# Mutations at the interface between a nanobody and a Fic toxin

The target was the toxin component of a Fic family toxin-antitoxin system from Streptomycetaceae.

Target sequence: MILRVDRAWLLDIAHQFLPRDPDITDFGSLAAAVARHVDEVMDVPVYGGVNQRAAALMHQLVRVPALEFGNEHFAAVVAASYLSASGVIVTAEPKQAVELAGRIRNGQADVRDVAEAIRSWYR

Starting nanobody, numbered sequentially along the chain: QLQLVESGGGLVQAGGSMRLSCAASGSIIGAAMGWHRQAPGKQRELVAAIAGHLTNYDDSVKGRFTISRDNTKNTVYLQMNSLKVEDTAVYYCARLLIDSRSFRLYWGQGTQVTVSS

Predicted starting complex, target first:
Amino acid sequence: MILRVDRAWLLDIAHQFLPRDPDITDFGSLAAAVARHVDEVMDVPVYGGVNQRAAALMHQLVRVPALEFGNEHFAAVVAASYLSASGVIVTAEPKQAVELAGRIRNGQADVRDVAEAIRSWYR
Amino acid sequence: QLQLVESGGGLVQAGGSMRLSCAASGSIIGAAMGWHRQAPGKQRELVAAIAGHLTNYDDSVKGRFTISRDNTKNTVYLQMNSLKVEDTAVYYCARLLIDSRSFRLYWGQGTQVTVSS
């Protein structure tokens, strides 16, 4: 069964893992990340696998910042936490996350590209 | 520094119950934690995970196993009911570490669970 997260979980991640506990400046982006993550068309998930669901969260949170600062770090931690809670044995290094977040920020990676890149975060 | 110590394993008859504990040396509040198991000749697989208020279970154990935590004791539990011989494995507690150097699971040393028919 595919794990589904919610906005409360995203807030918990931000409070627990981000230094200096940045304020939330766009609650709508958090809601959009959840909506994208769980989206279905005619009862078929738009993002059907664990990587795709993690990527949908990360991509949204980089493209539309929800926090006053630390959004790329937040998005990466959200993706890694989702993978881990879904049973994936994560072994990523920070440079992999920084590079991927930069590609998302610059418009060079869509959700499918992010899902593919996330494959390198585990073995 | 970080330590995860599993306990509670042992031998149990099929249909029986057992509770595993995983004591952490530091706070587990907000941590993505879980139990994985590895049977002889098989790959390590997720049994149950807890992250914040959310829990996730492998389909083979859903309805029989319950993950929970006590943040004041920094301990995660796995209550295992209606045990089957195929539940025999080494059970590992895991925590996702997120720091400046890595996103990776940290593992305890494991505790053996043996279910006899």

All structures and binding outcomes described here were predicted by computation, and none was measured in an assay.

## CDR1 and CDR2 at the target's N-terminal region

Round 1 made the mutation Gly30Gln in the binder's CDR1, where the glycine only grazed target Gln16 and Phe17. Predicted affinity was essentially unchanged, so the starting design was kept. The glutamine lay against target Asp12, while binder Leu105 lost a backbone hydrogen bond with target Val90. The gain and loss may have cancelled.

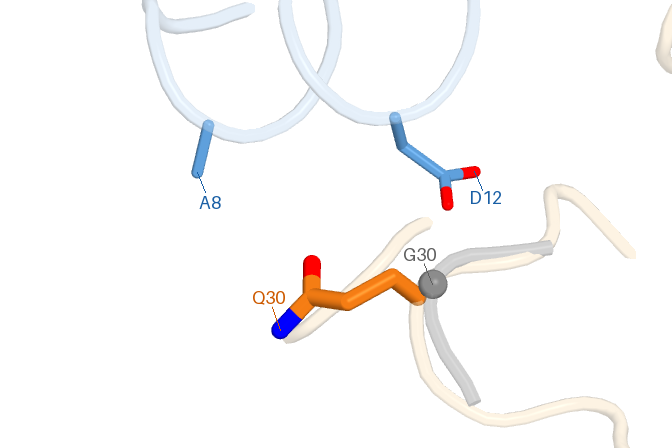
Gly30Gln near target Ala8 and Asp12, with the old binder overlaid on the new pose, the old residue gray, the new one orange and target residues blue. Dashes in these pictures mark polar contacts in a single prediction; the description keeps to bonds found in a majority of the models.

Round 2 introduced His53Asn/Leu54Tyr in CDR2. The histidine had hydrogen-bonded to target Asp6 and touched Ala8 and Trp9, while the leucine rested on target Val5 and Trp9. The pair ranked far lower. No reliable pose emerged, and the blame could not be divided between the mutations.

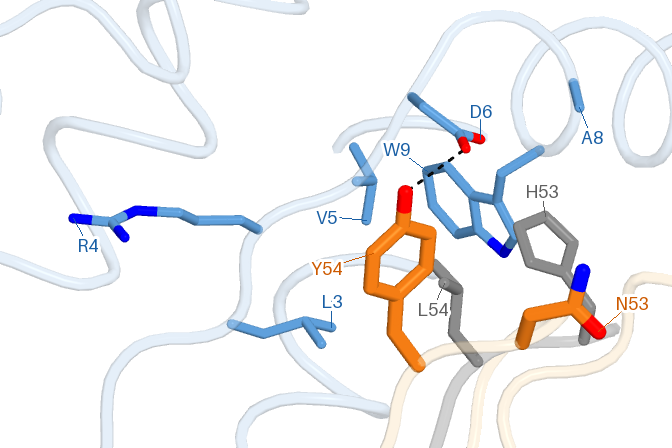
His53Asn/Leu54Tyr with target Val5, Asp6, Ala8 and Trp9.

In round 3, Gly52Lys replaced a CDR2 glycine that just brushed target Asp12. This was a much poorer predicted binder, with no dependable placement. Although lysine can pair with aspartate, the loop may have needed glycine's small size or backbone freedom.

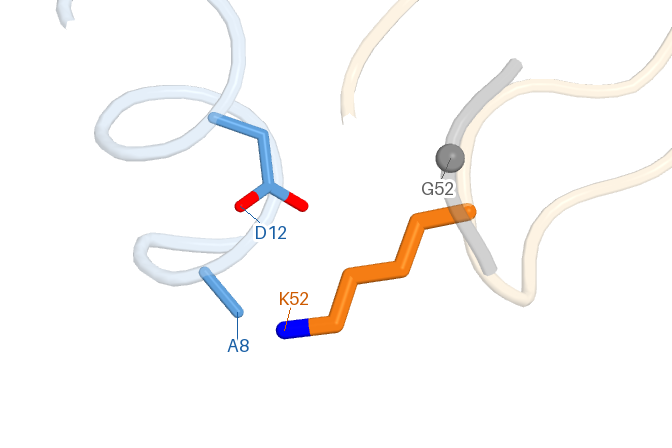
Gly52Lys beside target Ala8 and Asp12.

Round 4 tested Asn56Tyr. This CDR2 asparagine had touched target Leu3 and hydrogen-bonded to the backbone of target Ala85. Predicted affinity was far lower. The pose became uncertain, perhaps because a bulky ring could not reproduce the short amide's bond.

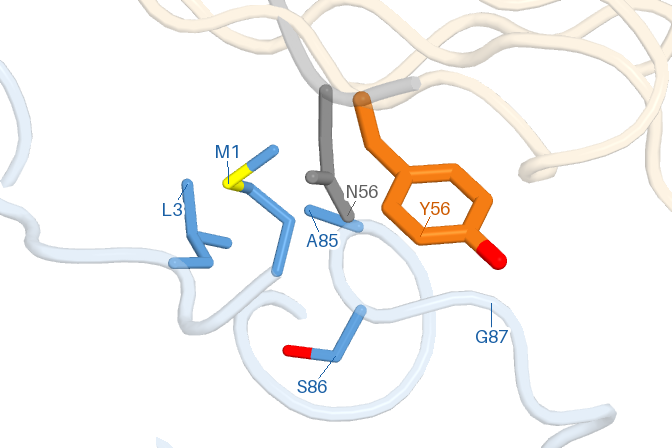
Asn56Tyr among target Met1, Leu3 and Ala85.

Round 5 changed the same asparagine, between target Leu3 and Ala85, through Asn56Asp. The mutation was predicted to diminish binding sharply, and gave no trustworthy structure. Aspartate has nearly the same shape, but its charged side chain cannot donate a hydrogen bond, which the target backbone probably required.

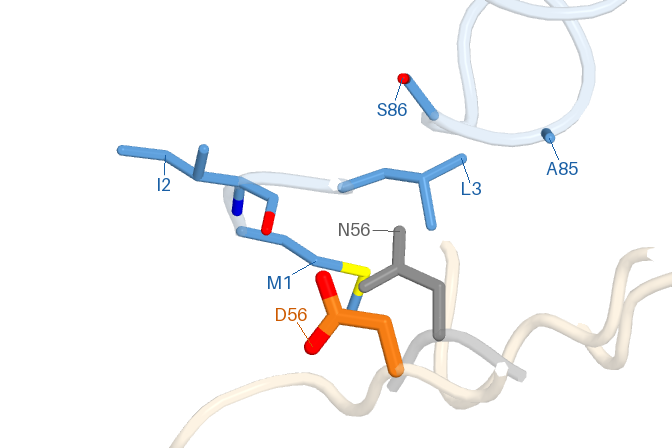
Asn56Asp near target Leu3, Ala85 and Ser86.

## CDR3 against the target's helices

Round 6 made Ile98Trp, at a binder position resting on target Phe17 and Val77. It came out behind in the prediction. The tryptophan kept Val77 and reached target His73, but left Phe17. Binder His53 also lost contact with target Trp9, and binder Leu105 its backbone bond to target Val90, suggesting that the larger ring shifted the nanobody.

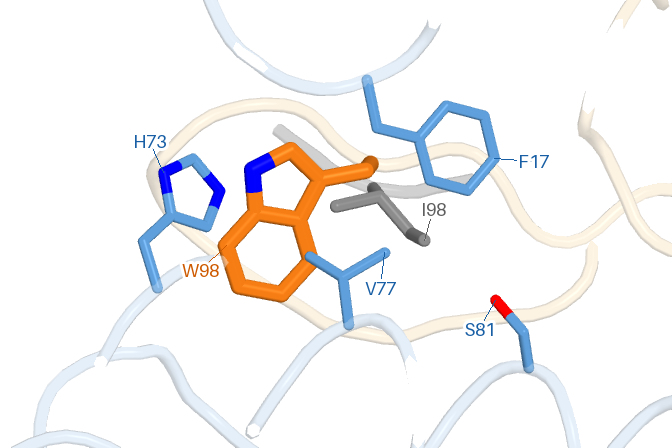
Ile98Trp with target Phe17, His73, Val77 and Ser81.

Round 7 combined Arg101Trp/Phe103Val. The arginine had scarcely reached target Glu93 and Pro94. The phenylalanine had covered target Ala76, Ala80, Ala92 and Ala97, with backbone hydrogen bonds to Thr91 and Ala92. Predicted affinity was higher, and this became the best design so far.

Binder Trp101 spread across target Glu72, His73, Ala76, Pro94, Ala97 and Val98, a partly nonpolar surface plausibly suited to a broad ring. Binder Val103 touched target Ala80, Val90 and Ala92, keeping the Ala92 bond. New backbone hydrogen bonds joined binder Gly30 to target Gln16 and binder Ser100 to target His73, although binder Leu96 left target Ala80 and binder Leu105 lost its bond to target Val90. This round alone could not credit either mutation.

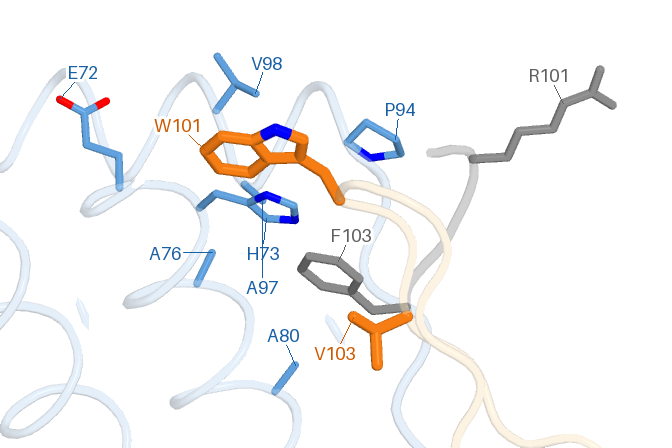
Arg101Trp/Phe103Val with target His73, Ala76, Ala80, Pro94 and Val98.

## CDR2 beside target Asp6 and Ala85

With both mutations carried forward, round 8 applied His53Arg to the binder's contact with target Asp6, Ala8 and Trp9. It ranked far lower and could not be placed reliably. The histidine's compact shape probably mattered more than a positive charge near Asp6.

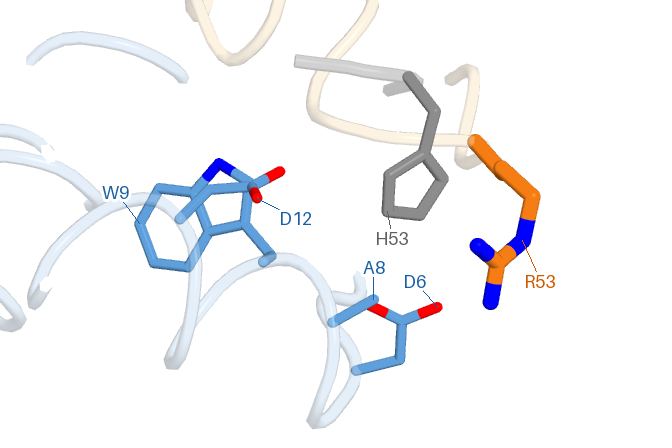
His53Arg near target Asp6, Ala8, Trp9 and Asp12.

Round 9, Asn56Ser, shortened the side chain that met target Leu3 and the Ala85 backbone. The variant was a far poorer predicted binder, without a settled pose. Serine can donate a hydrogen bond but may have fallen short. Together with tyrosine and aspartate, it suggested that both reach and bonding chemistry counted here.

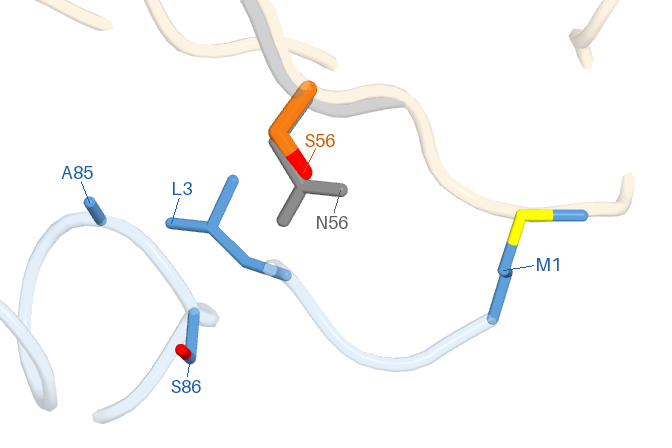
Asn56Ser overlaid on the earlier pose, with target Met1, Leu3, Ala85 and Ser86.

## The CDR3 tip and other loop contacts

Round 10 tried Trp101Met, replacing the ring that lay between target His73 and Pro94. Predicted affinity was much lower. No clear pose resulted, and a slim, flexible chain presumably could not cover the same surface despite being nonpolar.

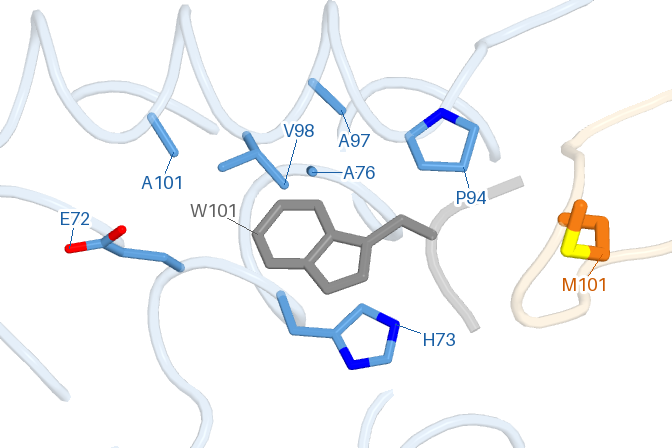
Trp101Met overlaid on the earlier pose, with target His73, Ala76, Pro94 and Val98.

In round 11, Ser100Thr altered the binder residue whose backbone bonded to target His73. It came out far behind in the prediction, with its placement unresolved. A backbone contact did not explain such sensitivity, though the added branch might have strained the loop.

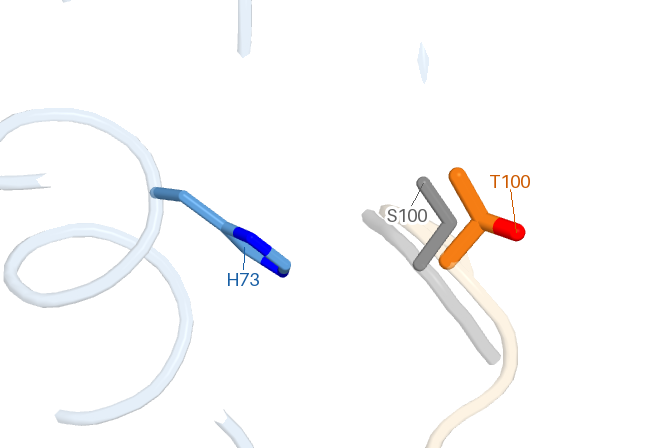
Ser100Thr beside target His73.

Round 12 introduced Ile98Arg where the isoleucine met target Phe17 and Val77. This was predicted to diminish binding greatly, and no credible complex formed in the model. Burying a charge there was likely costly. Both arginine and tryptophan pointed to a preference for a modest nonpolar side chain.

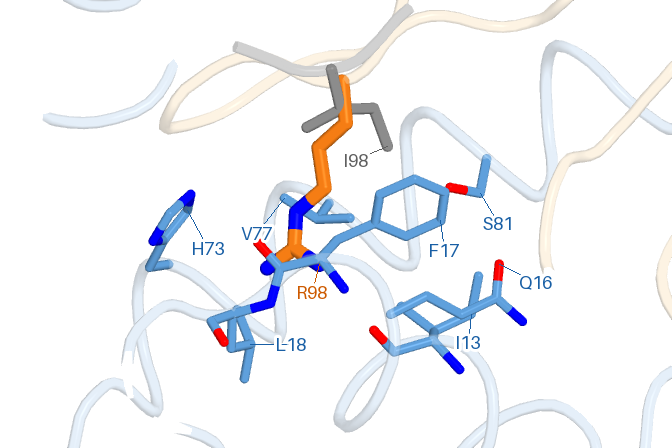
Ile98Arg overlaid on the earlier pose, with target Phe17, His73 and Val77.

Round 13 paired His53Asp/Leu96Ile. The histidine had engaged target Asp6, Ala8 and Trp9, and the CDR3 leucine target Ser81 and Ser84. The variant ranked far lower and lacked a reliable pose. Repulsion between the aspartates was plausible, but neither mutation was tested alone.

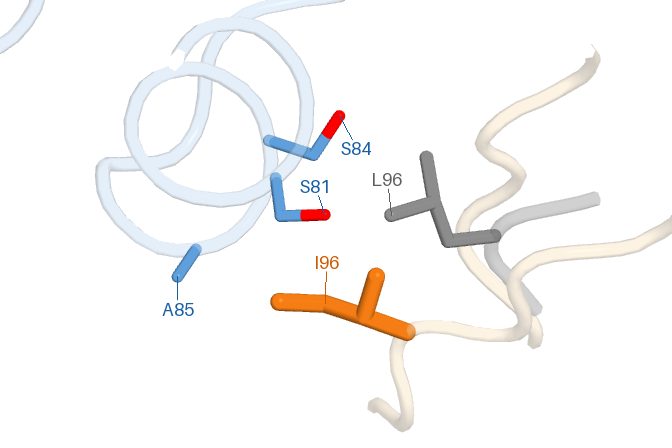
Leu96Ile with target Ser81, Ser84 and Ala85.

Round 14, Trp101Ser, exchanged the ring spanning the target helices at His73 and Pro94 for a small polar group. Predicted affinity was far lower. The serine only skimmed Pro94. Binder Ala51 gained contact with target Trp9, but binder Gly30 and Ser100 lost their hydrogen bonds and binder Val103 left target Ala80. The ring had apparently steadied contacts beyond its own.

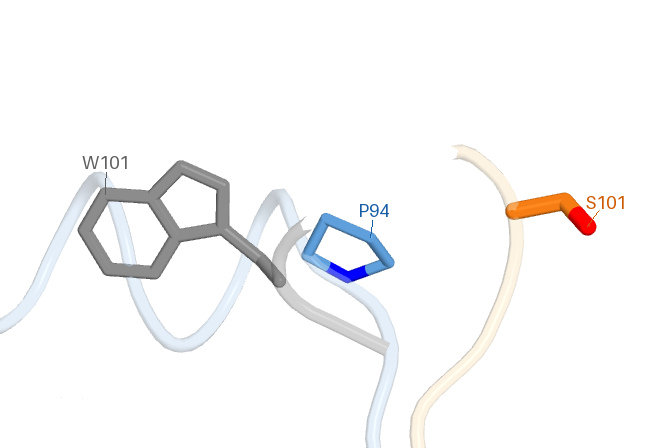
Trp101Ser near target Pro94, with the old binder overlaid on the new pose.

Round 15 made Trp101Arg, returning the starting residue to that same patch while keeping binder Val103. The result was a much poorer predicted binder with no dependable pose. This isolated the tryptophan as the likely source of the gain in round 7.

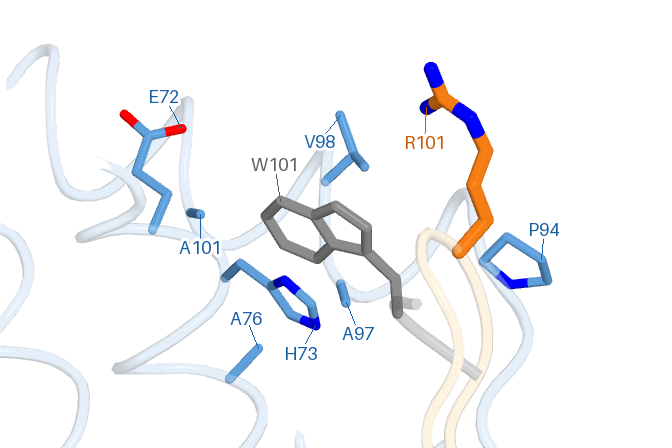
Trp101Arg among target Glu72, His73, Pro94 and Val98.

## CDR1 near target Gln16 and Ala85

Round 16 tested Gly30Glu, at a glycine whose backbone now bonded to target Gln16. It ranked far lower, and its placement was uncertain. Since glutamine had been tolerated, a negative charge near target Asp12 was a likely cause, although the two were tested in different backgrounds.

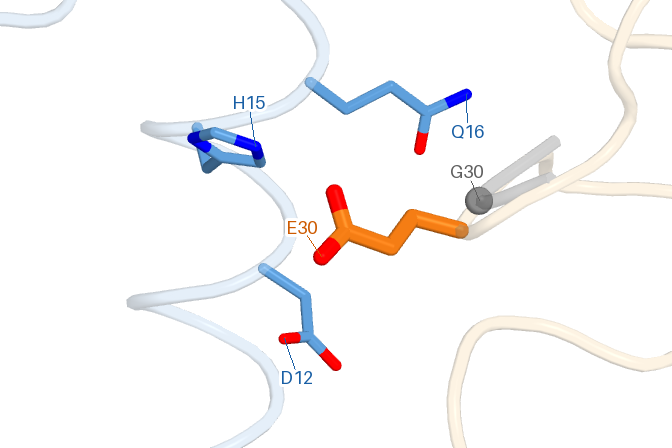
Gly30Glu with target Asp12, His15 and Gln16.

Round 17 made Ala32Val at a CDR1 position with no consistent target contact. It was predicted to boost binding greatly and became the best design so far. The valine reached target Ala85, while binder Gly30 lost its bond to target Gln16. The extra methyl groups probably filled a gap against the helix.

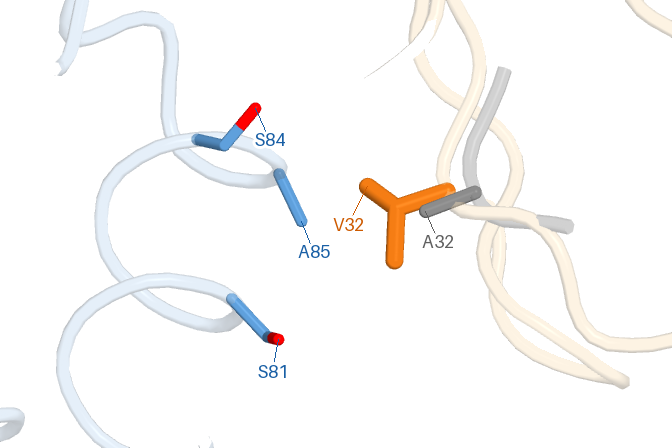
Ala32Val facing target Ser81, Ser84 and Ala85.

## CDR3 along the target loop at Ala92

Round 18 applied Val103Phe to that design, restoring the starting residue. The valine had touched target Ala80, Val90 and Ala92 and shared a backbone bond with Ala92. The variant came out ahead in the prediction and was kept.

The phenylalanine retained that bond and contacted target Ala76, Val77, Ala80, Ala92 and Trp121, probably filling this nonpolar hollow more fully. Binder Val32 gained target Ser81 and Ser84, and binder Leu105 recovered its backbone bond with target Val90. Round 7 had therefore probably advanced despite its valine.

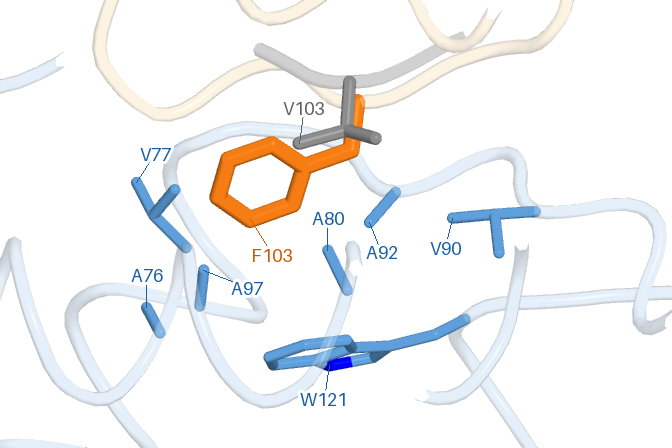
Val103Phe with target Ala76, Val77, Ala80, Ala92 and Trp121.

## The interface as a whole

The best design overall differed from the start by Ala32Val/Arg101Trp. Its predicted affinity was far higher, and its interface was modelled with confidence.

Final sequence: QLQLVESGGGLVQAGGSMRLSCAASGSIIGAVMGWHRQAPGKQRELVAAIAGHLTNYDDSVKGRFTISRDNTKNTVYLQMNSLKVEDTAVYYCARLLIDSWSFRLYWGQGTQVTVSS

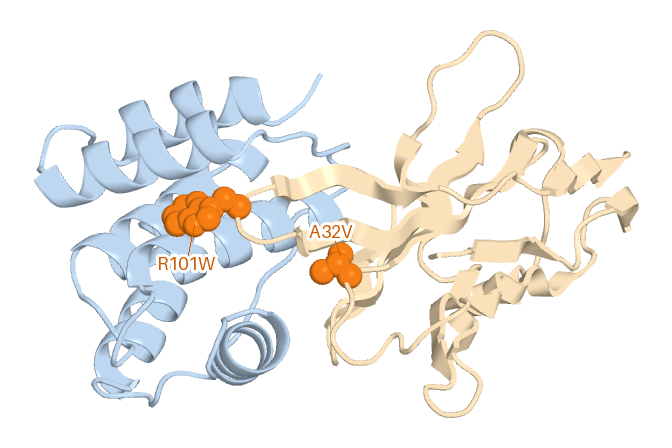
The final complex, with the target pale blue, the binder pale orange and the Ala32Val/Arg101Trp side chains as orange spheres.

The predictions favored nonpolar side chains sized to each patch of the target. Binder position 101 called for tryptophan between target His73 and Pro94, position 103 for phenylalanine near target Ala80 and Trp121, position 32 for valine against target Ala85, and position 98 for isoleucine on target Phe17 and Val77. Backbone hydrogen bonds from binder positions 100, 103 and 105 accompanied this packing.

In CDR2, the predictions favored keeping His53 against target Asp6 and Trp9, and Asn56 on the backbone of target Ala85. They disfavored the charged replacements tried at binder positions 30, 52, 53, 56 and 98, extra bulk at 56 or 98, branching at 100, and loss of the ring at 101.